# Reading an antibody interface on a mycobacterial thioesterase

The surface this antibody covers runs from a helical patch, where hydrophobic side chains lie among acidic and basic ones, across an exposed loop and onto neighbouring strands. It belongs to a thioesterase domain-containing protein from Mycobacteriales.

Target sequence: MTADIFELFELIGYRDAPGSDDEAVVELPVARHVVNTNGGLQGGLLATLVDTAAGKLAMRQLPPGHSVVTSDLNLRYLRPVTAGAARAVARLVHSGKRSMVIQVEIFTVPDNDLAVVASVSFAKIRVKEAAT

The binder is an antibody Fv, made of the variable domains of a heavy chain (HC) and a light chain (LC).

Starting design: VH: QVQLVQSGAEVKKPGASVKVSCKASGYNFLYYKMHWVRQAPGQGLEWMGYIIPLSGYTKYAQNFQDRVTMTRDTSISTAYMELSRLRSDDTAVYYCARGQHYWFDNRLGYWGQGTTVTVSS VL: DIVMSQSPSSLSASVGDRVTITCKSSQSLNESYTDYYYLAWYQQKPGKSPKLLIYWANKLQSGVPDRFSGSGSGTDFTLTISSLQPEDFATYYCQQYPFPPTFGQGTKLEIK

Modelled complex:
Amino acid sequence: MTADIFELFELIGYRDAPGSDDEAVVELPVARHVVNTNGGLQGGLLATLVDTAAGKLAMRQLPPGHSVVTSDLNLRYLRPVTAGAARAVARLVHSGKRSMVIQVEIFTVPDNDLAVVASVSFAKIRVKEAAT
Amino acid sequence: QVQLVQSGAEVKKPGASVKVSCKASGYNFLYYKMHWVRQAPGQGLEWMGYIIPLSGYTKYAQNFQDRVTMTRDTSISTAYMELSRLRSDDTAVYYCARGQHYWFDNRLGYWGQGTTVTVSS
Amino acid sequence: DIVMSQSPSSLSASVGDRVTITCKSSQSLNESYTDYYYLAWYQQKPGKSPKLLIYWANKLQSGVPDRFSGSGSGTDFTLTISSLQPEDFATYYCQQYPFPPTFGQGTKLEIK
Repeated sequence: MTADIFELFELIGYRDAPGSDDEAVVELPVARHVVNTNGGLQGGLLATLVDTAAGKLAMRQLPPGHSVVTSDLNLRYLRPVTAGAARAVARLVHSGKRSMVIQVEIFTVPDNDLAVVASVSFAKIRVKEAAT
Repeated sequence: QVQLVQSGAEVKKPGASVKVSCKASGYNFLYYKMHWVRQAPGQGLEWMGYIIPLSGYTKYAQNFQDRVTMTRDTSISTAYMELSRLRSDDTAVYYCARGQHYWFDNRLGYWGQGTTVTVSS
Repeated sequence: DIVMSQSPSSLSASVGDRVTITCKSSQSLNESYTDYYYLAWYQQKPGKSPKLLIYWANKLQSGVPDRFSGSGSGTDFTLTISSLQPEDFATYYCQQYPFPPTFGQGTKLEIK
């Protein structure tokens, strides 16, 4: 059986979540397979959560035949997420001709404590033309 | 706007195979699961499986695992579903449907028009 | 597999009536820490493809009239049509979507 990166993310536990029209939200529940040795969600998986939430928002902003690639990802880890889930909330900061900047915050669930602040920069690319 | 346009109706004999196409437009074909759902006359919706166009990865419903093959051609943004060893109870309308986001949930926001497959002796 | 059970299987009603259709899942459709549910409702008219009406159990898809509403929690969900219109006579399906989709068997809403 050949695994896909999207199937891997589902196995890790990344979940879509509802948000406002201006936000994109993705969650990662706490579970044994995703925590570090101290019982908090693994930092690299939180970075992936940030990138995924930002990507969800970015794709919503783009016309057909366009996509994004991450050019910069900056995180500051403020507190561990040890129970419940991590909820990443992405908001658009700037959309230019060739780039997009998205702010992402991760909150603990259900307590809603700020756990991560992040900024993601994307380069806009053309992936496929639907018509010319 | 998202469109899914399916190939035309098919009439097949038992034991044959059918291959239905679903041409996608209005979005990035690579980033959204493509599902296949069928509906026998007078019956409900039955999920058959999905393909992830980027990788070609497939997941099939248990009832179809031995007979269904889902493929895609990324150069023409087209997904295919092939069902082999057809039986009369495979007579149904076959739909393609796009997932909402590229991998997180399986709600089906966009549907093709359906392809009627009739299996008769 | 998550089994989805709908009731009733069919229902007769008149234009202007209030209608409620129920759906039960074999397991909870939320994480224990959340209050939103991975449950969708679809409408299907004869000869047409299904149309997504509601997702997250209670959020209306764009373009769906507000006479449609969804509610429920855990394993028990309802679709309500507050005042039936002639175009609402159709078959309705619930569907879970945190995992590979499974559908309820459908509820056919017929004109009385």

All structures and outcomes here come from computation, and none has been measured in an experiment. Binder residues carry HC or LC, and all others belong to the target. Numbering is sequential along each chain and follows no antibody scheme.

## Round 1: HC position 28

What is the net effect on binding of threonine in place of HC Asn28? A net gain is predicted, and this becomes the best design so far.

In CDR-H1, the asparagine only grazes target His66, Ser67 and Val127, whereas threonine hydrogen-bonds to the backbone of Gly65. Elsewhere, the HC Phe29 backbone bonds to Glu129, HC Tyr31 meets Val127 and HC Lys59 pairs with Glu7, while HC Ile52 leaves Phe6. The gain may owe more to this wider settling than to threonine's own bond.

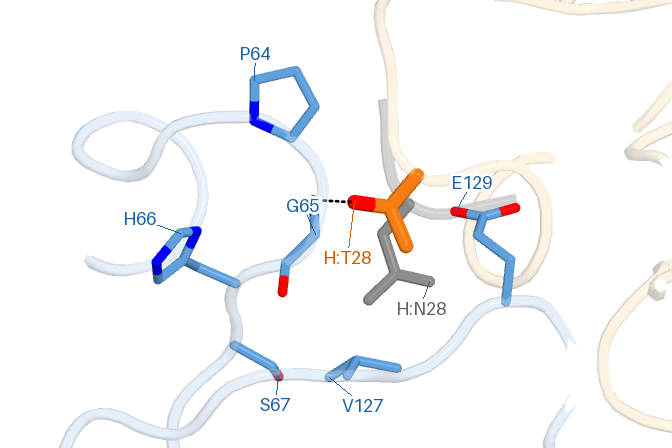
Threonine (orange) in place of HC Asn28 (gray), with target residues including Gly65, His66, Ser67, Val127 and Glu129 in blue. Only one of the repeated predictions is pictured each time, with dashes for its possible hydrogen bonds; the text goes by what most predictions agree on, which may be fewer bonds.

## Round 2: HC position 101

Does glutamate in place of HC His101 damage the interface? No, it is expected to benefit binding, and the edit is carried forward.

In the best design so far, this CDR-H3 histidine has no stable partner. Glutamate lies against target Lys56 and forms salt bridges with it and Arg60. It also comes near the negative Asp16, but attraction to the basic helix seems to outweigh that repulsion.

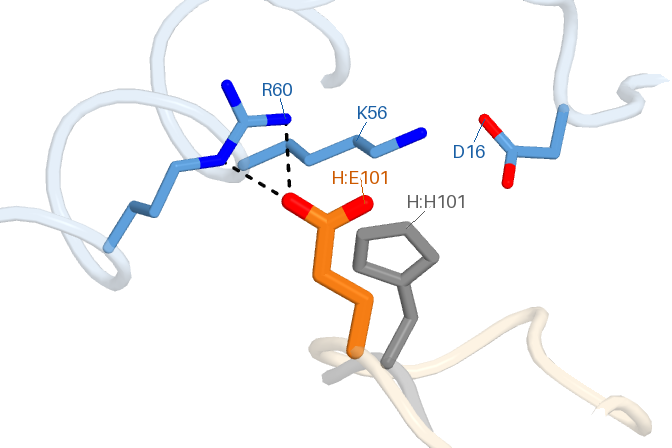
Glutamate in place of HC His101, with target Asp16, Lys56 and Arg60.

## Round 3: LC position 98

Does tyrosine in place of LC Pro98 strengthen the binder's hold? No, predicted binding stays roughly where it was, so proline remains.

The CDR-L3 proline just brushes target Glu10. Tyrosine rests against Arg15 and adds a backbone hydrogen bond to it. These new contacts bring no evident advantage, and the structure does not say why.

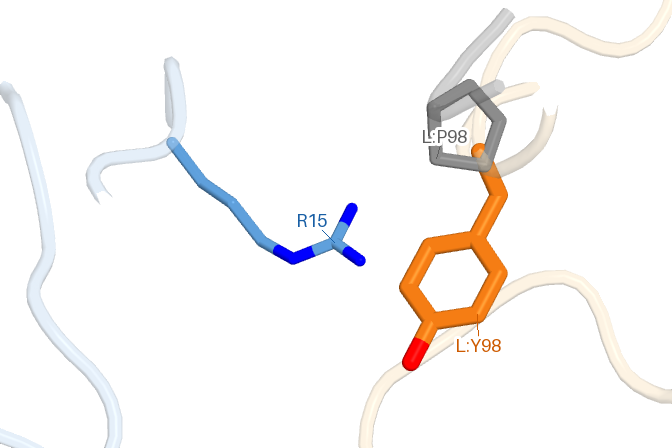
Tyrosine in place of LC Pro98, with target Arg15.

## Round 4: HC position 101

Is a variant with glutamine in place of HC Glu101 worth making for tighter binding? No, it is predicted to bind worse, and glutamate stays.

Glutamine has nearly the same shape but no charge. It gives up the salt bridges to target Lys56 and Arg60 and leans on Met59 instead. The comparison suggests that negative charge is what matters here.

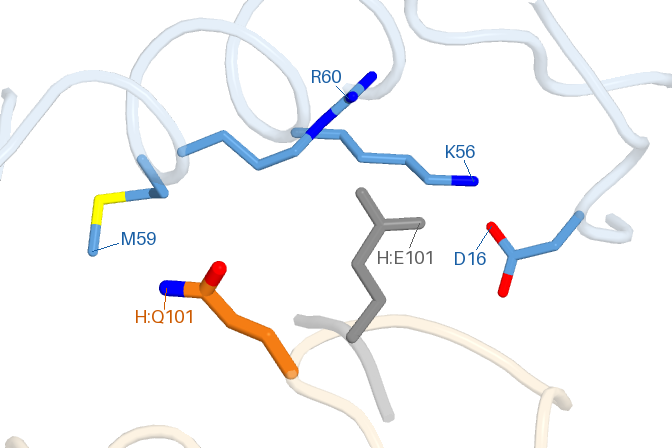
Glutamine in place of HC Glu101, with target Asp16, Lys56, Met59 and Arg60.

## Round 5: HC position 102

Does isoleucine in place of HC Tyr102 raise binding? It doesn't; computed binding is flat, and tyrosine is kept.

The CDR-H3 tyrosine covers target Gly55, Lys56 and Met59, and isoleucine retains Lys56 and Met59. Its neighbours adjust: HC Trp103 reaches Lys56 and bonds to the Thr52 backbone, HC Phe104 meets Val26, and HC Glu101 is no longer close to Asp16. These shifts may compensate for the missing ring.

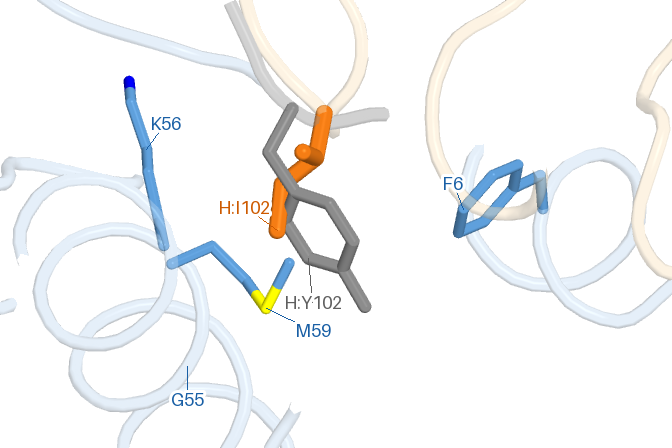
Isoleucine in place of HC Tyr102, with target Phe6, Gly55, Lys56 and Met59.

## Round 6: LC position 34

What does methionine in place of LC Thr34 do to binding overall? No net effect is predicted, and the edit is set aside.

This CDR-L1 threonine skims target Arg87 and Val109, and methionine does no more than skim Glu27. Neither engages firmly, which may explain the tolerance. Losses elsewhere, including the salt bridge from LC Glu31 to Arg15, carry no apparent cost.

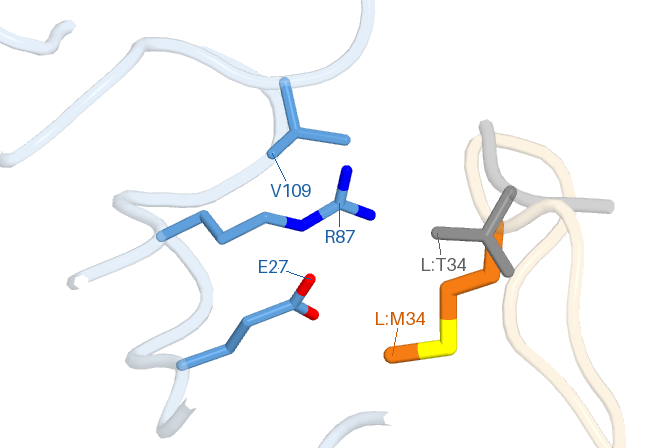
Methionine in place of LC Thr34, with target Glu27, Arg87 and Val109.

## Round 7: HC position 107

Does asparagine in place of HC Arg107 harm the interface? No, binding is expected to hold, though without a gain arginine stays.

The CDR-H3 arginine forms a salt bridge with target Asp16, while asparagine finds no lasting contact. Meanwhile LC Glu31 settles against Arg15, and LC Tyr33 hydrogen-bonds to it. Either these offset the loss or the bridge contributes little, as is common where water competes for charges.

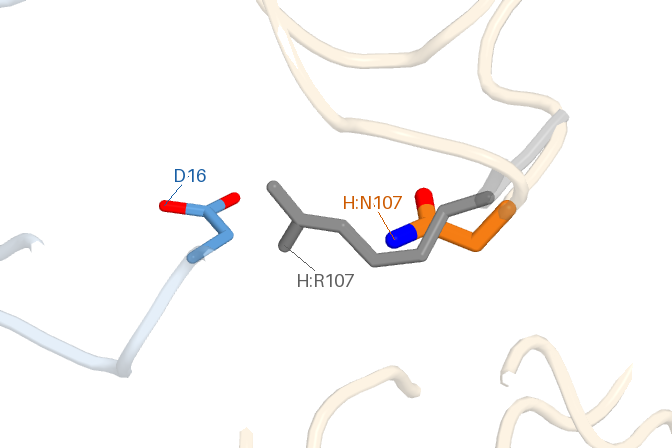
Asparagine in place of HC Arg107, with target Asp16.

## Round 8: LC position 36

Does methionine in place of LC Tyr36 tighten the grip on the target? No, predicted binding gets far weaker, so tyrosine is retained.

This CDR-L1 tyrosine lies across target Ala17, Pro18 and Glu27 and hydrogen-bonds to Glu27. Methionine keeps only Pro18. LC Tyr33 also loses Ala85, and HC Tyr102 loses Gly55. A flexible chain seems a poor substitute for a flat ring spanning loop and strand.

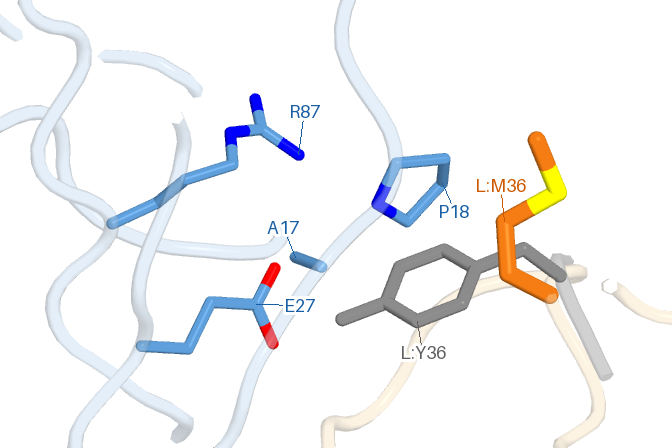
Methionine in place of LC Tyr36, with target Ala17, Pro18, Glu27 and Arg87.

## Round 9: HC position 101

Is aspartate in place of HC Glu101 worth synthesizing for higher affinity? Probably not; modelled binding looks unchanged, and glutamate remains.

Although shorter, aspartate still forms salt bridges with target Lys56 and Arg60, and it avoids Asp16. The HC Tyr102 backbone gains a hydrogen bond to Lys56, while HC Thr28 slips off Val127. Either acid appears to satisfy the basic patch.

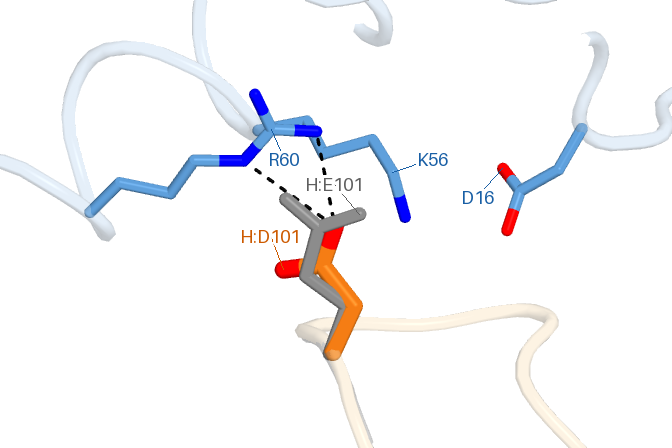
Aspartate in place of HC Glu101, with target Asp16, Lys56 and Arg60.

## Round 10: HC position 103

Does phenylalanine in place of HC Trp103 increase binding? It doesn't; the prediction is level, and the edit is not adopted.

The CDR-H3 tryptophan sits against target Phe6, Phe9 and Thr52. Phenylalanine reaches only Phe6, and HC Thr28 again loses Val127. Since the smaller ring does as well, tryptophan's extra reach probably adds little.

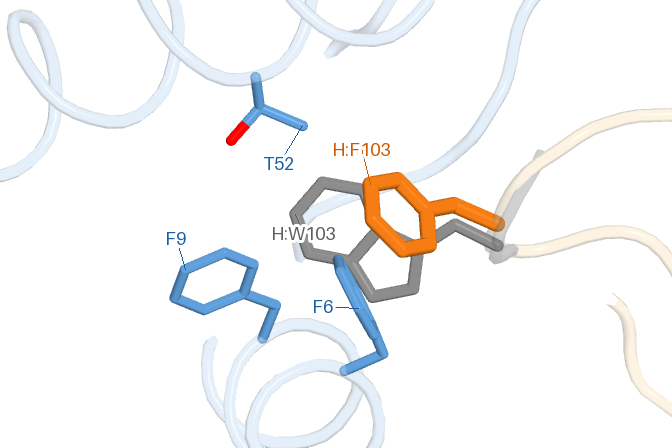
Phenylalanine in place of HC Trp103, with target Phe6, Phe9 and Thr52.

## Round 11: HC position 28

On balance, how does leucine in place of HC Thr28 affect binding? It has no net effect in the prediction, so threonine stays.

Leucine's side chain cannot hydrogen-bond to the backbone of target Gly65, but it fits against both Gly65 and Val127. The bond therefore looks replaceable, and what threonine and leucine share may be a closer fit than asparagine achieves.

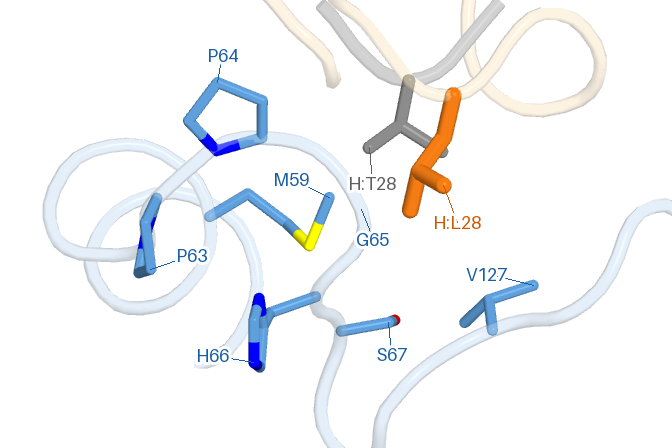
Leucine in place of HC Thr28, with target residues including Gly65, His66, Ser67 and Val127.

## Round 12: LC position 36

Does the interface suffer with phenylalanine in place of LC Tyr36? No, binding is predicted to hold, and the best design so far is unchanged.

Removing the hydroxyl removes the hydrogen bond to target Glu27, yet the ring still covers Ala17, Pro18 and Glu27. Set beside methionine in round 8, this points to the aromatic ring as the important part.

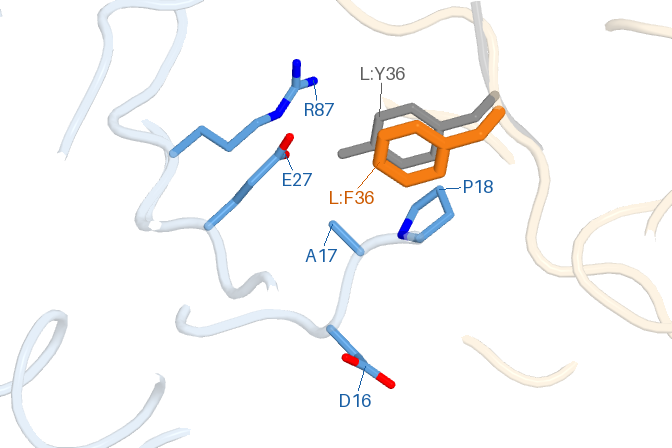
Phenylalanine in place of LC Tyr36, with target Asp16, Ala17, Pro18, Glu27 and Arg87.

## Round 13: HC position 101

Does tryptophan in place of HC Glu101 give a stronger hold? No, computed binding gets weaker, and glutamate is kept.

Tryptophan spreads over target Gly55, Lys56 and Met59 but cannot form salt bridges. CDR-H3 contacts rearrange: HC Tyr102 loses Gly55 and Met59, HC Trp103 trades Phe6 for Asp16, and the backbones of HC Phe104 and HC Asp105 bond to Asp16. As with glutamine, the missing charge is a likely cause, perhaps compounded by crowding.

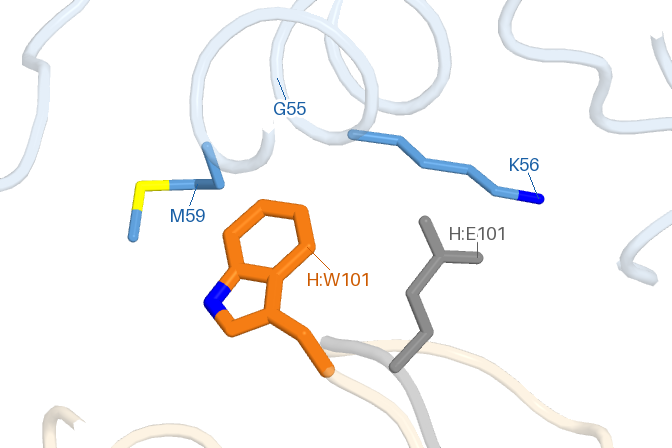
Tryptophan in place of HC Glu101, with the old binder laid onto the new pose beside target Gly55, Lys56 and Met59.

## Round 14: HC position 103

If tighter binding is the goal, is proline in place of HC Trp103 worth making? Yes, likely so: predicted binding improves, giving a new best design so far.

Proline gives up target Phe9 and Thr52, keeps Phe6 and adds Lys56. HC Phe104 now reaches Phe6 too, and HC Glu101 no longer sits near Asp16. Proline restricts the backbone and frees space, so it may favor a loop shape that seats its neighbours better.

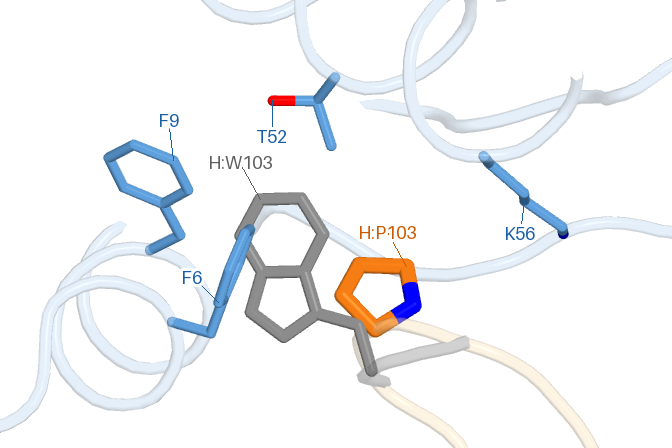
Proline in place of HC Trp103, with target Phe6, Phe9, Thr52 and Lys56.

## Round 15: HC position 56

Does alanine in place of HC Gly56 lift affinity? It doesn't; modelled affinity is flat, and glycine remains.

Both residues make only glancing contact with target Thr2 from CDR-H2, so the added methyl seems to have little to press against. New contacts from HC Phe29 and HC Leu30 to Glu129 make no evident difference.

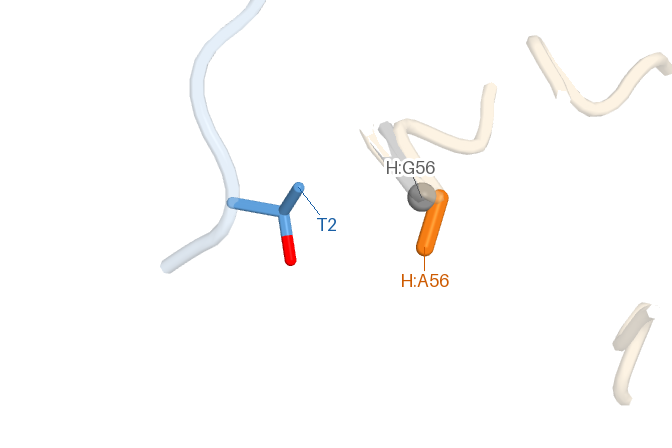
Alanine in place of HC Gly56, with target Thr2.

## Round 16: LC position 59

What is the net result of tyrosine in place of LC Lys59? No change in binding is predicted, so lysine stays.

The CDR-L2 lysine hardly reaches target Gly19 and Asp21, while tyrosine rests on Pro18. LC Tyr36 and LC Trp56 already lie against that proline, so another ring may have little to add.

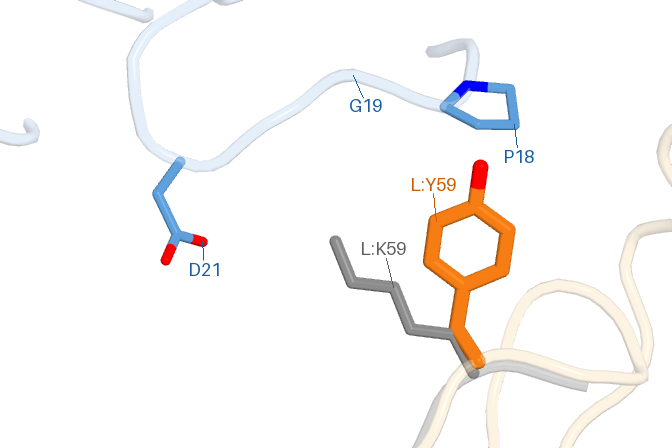
Tyrosine in place of LC Lys59, with target Pro18, Gly19 and Asp21.

## Round 17: HC position 101

With HC Pro103 now present, does aspartate in place of HC Glu101 damage the interface? No, binding is expected to hold, and glutamate is retained.

Here glutamate lies along target Lys56 and forms a salt bridge with Arg60, while aspartate bridges to both. As in round 9, charge seems to matter more than length.

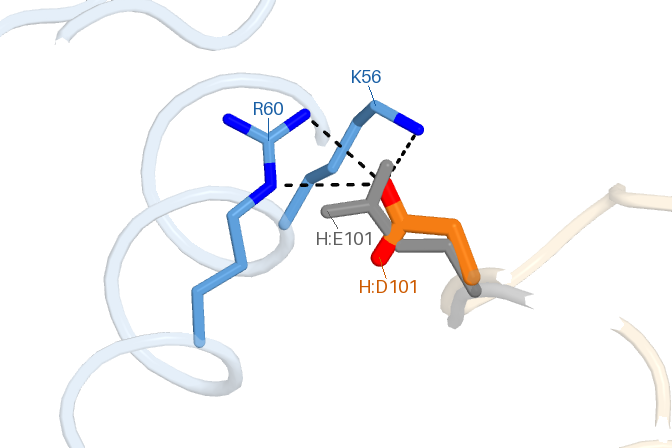
Aspartate in place of HC Glu101, with target Lys56 and Arg60.

## The resulting design

The overall best is the design from round 14, with threonine in place of HC Asn28, glutamate in place of HC His101 and proline in place of HC Trp103. Its predicted binding is far better than that of the start, and its interface is modelled with confidence.

Final design: VH: QVQLVQSGAEVKKPGASVKVSCKASGYTFLYYKMHWVRQAPGQGLEWMGYIIPLSGYTKYAQNFQDRVTMTRDTSISTAYMELSRLRSDDTAVYYCARGQEYPFDNRLGYWGQGTTVTVSS VL: DIVMSQSPSSLSASVGDRVTITCKSSQSLNESYTDYYYLAWYQQKPGKSPKLLIYWANKLQSGVPDRFSGSGSGTDFTLTISSLQPEDFATYYCQQYPFPPTFGQGTKLEIK

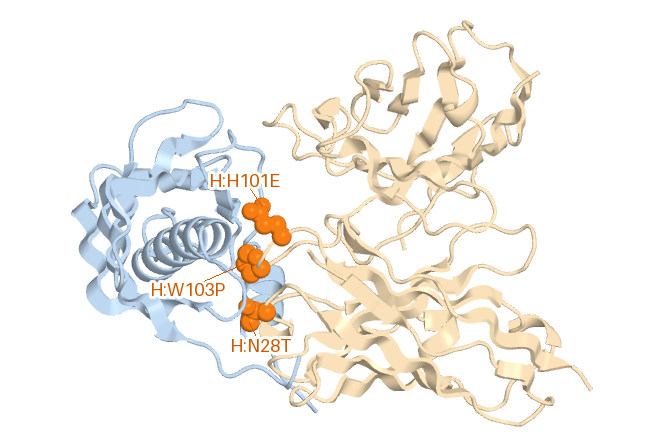
The whole final complex, with the target pale blue, the binder pale orange and the side chains that differ from the start as orange spheres.

## What this target wants from a binder

The predictions favor an acid at HC 101, either glutamate or aspartate, facing target Lys56 and Arg60. They favor an aromatic ring at LC 36 over Ala17, Pro18 and Glu27, with the hydroxyl optional. At HC 103 they prefer proline to either aromatic residue tried, and at HC 28 they prefer threonine or leucine, fitted against Gly65 and Val127.

Other positions carry the modelled interface but are never edited, so their needs are less certain. HC Phe104 nestles among target residues including Phe6, Phe9, Tyr14 and Thr52. HC Lys33 and HC Lys59 offer positive charge to Glu7, with HC Lys33 also reaching Glu10. HC Tyr31, HC Tyr50, HC Tyr57, LC Tyr33 and LC Trp56 supply further aromatic surface.

The predictions argue against losing the charge at HC 101 and, most strongly, against exchanging the ring at LC 36 for a flexible chain such as methionine. They show no benefit from the larger side chains tried at the lightly engaged LC 34, LC 59, LC 98 and HC 56, so an added contact alone is a poor reason to keep an edit.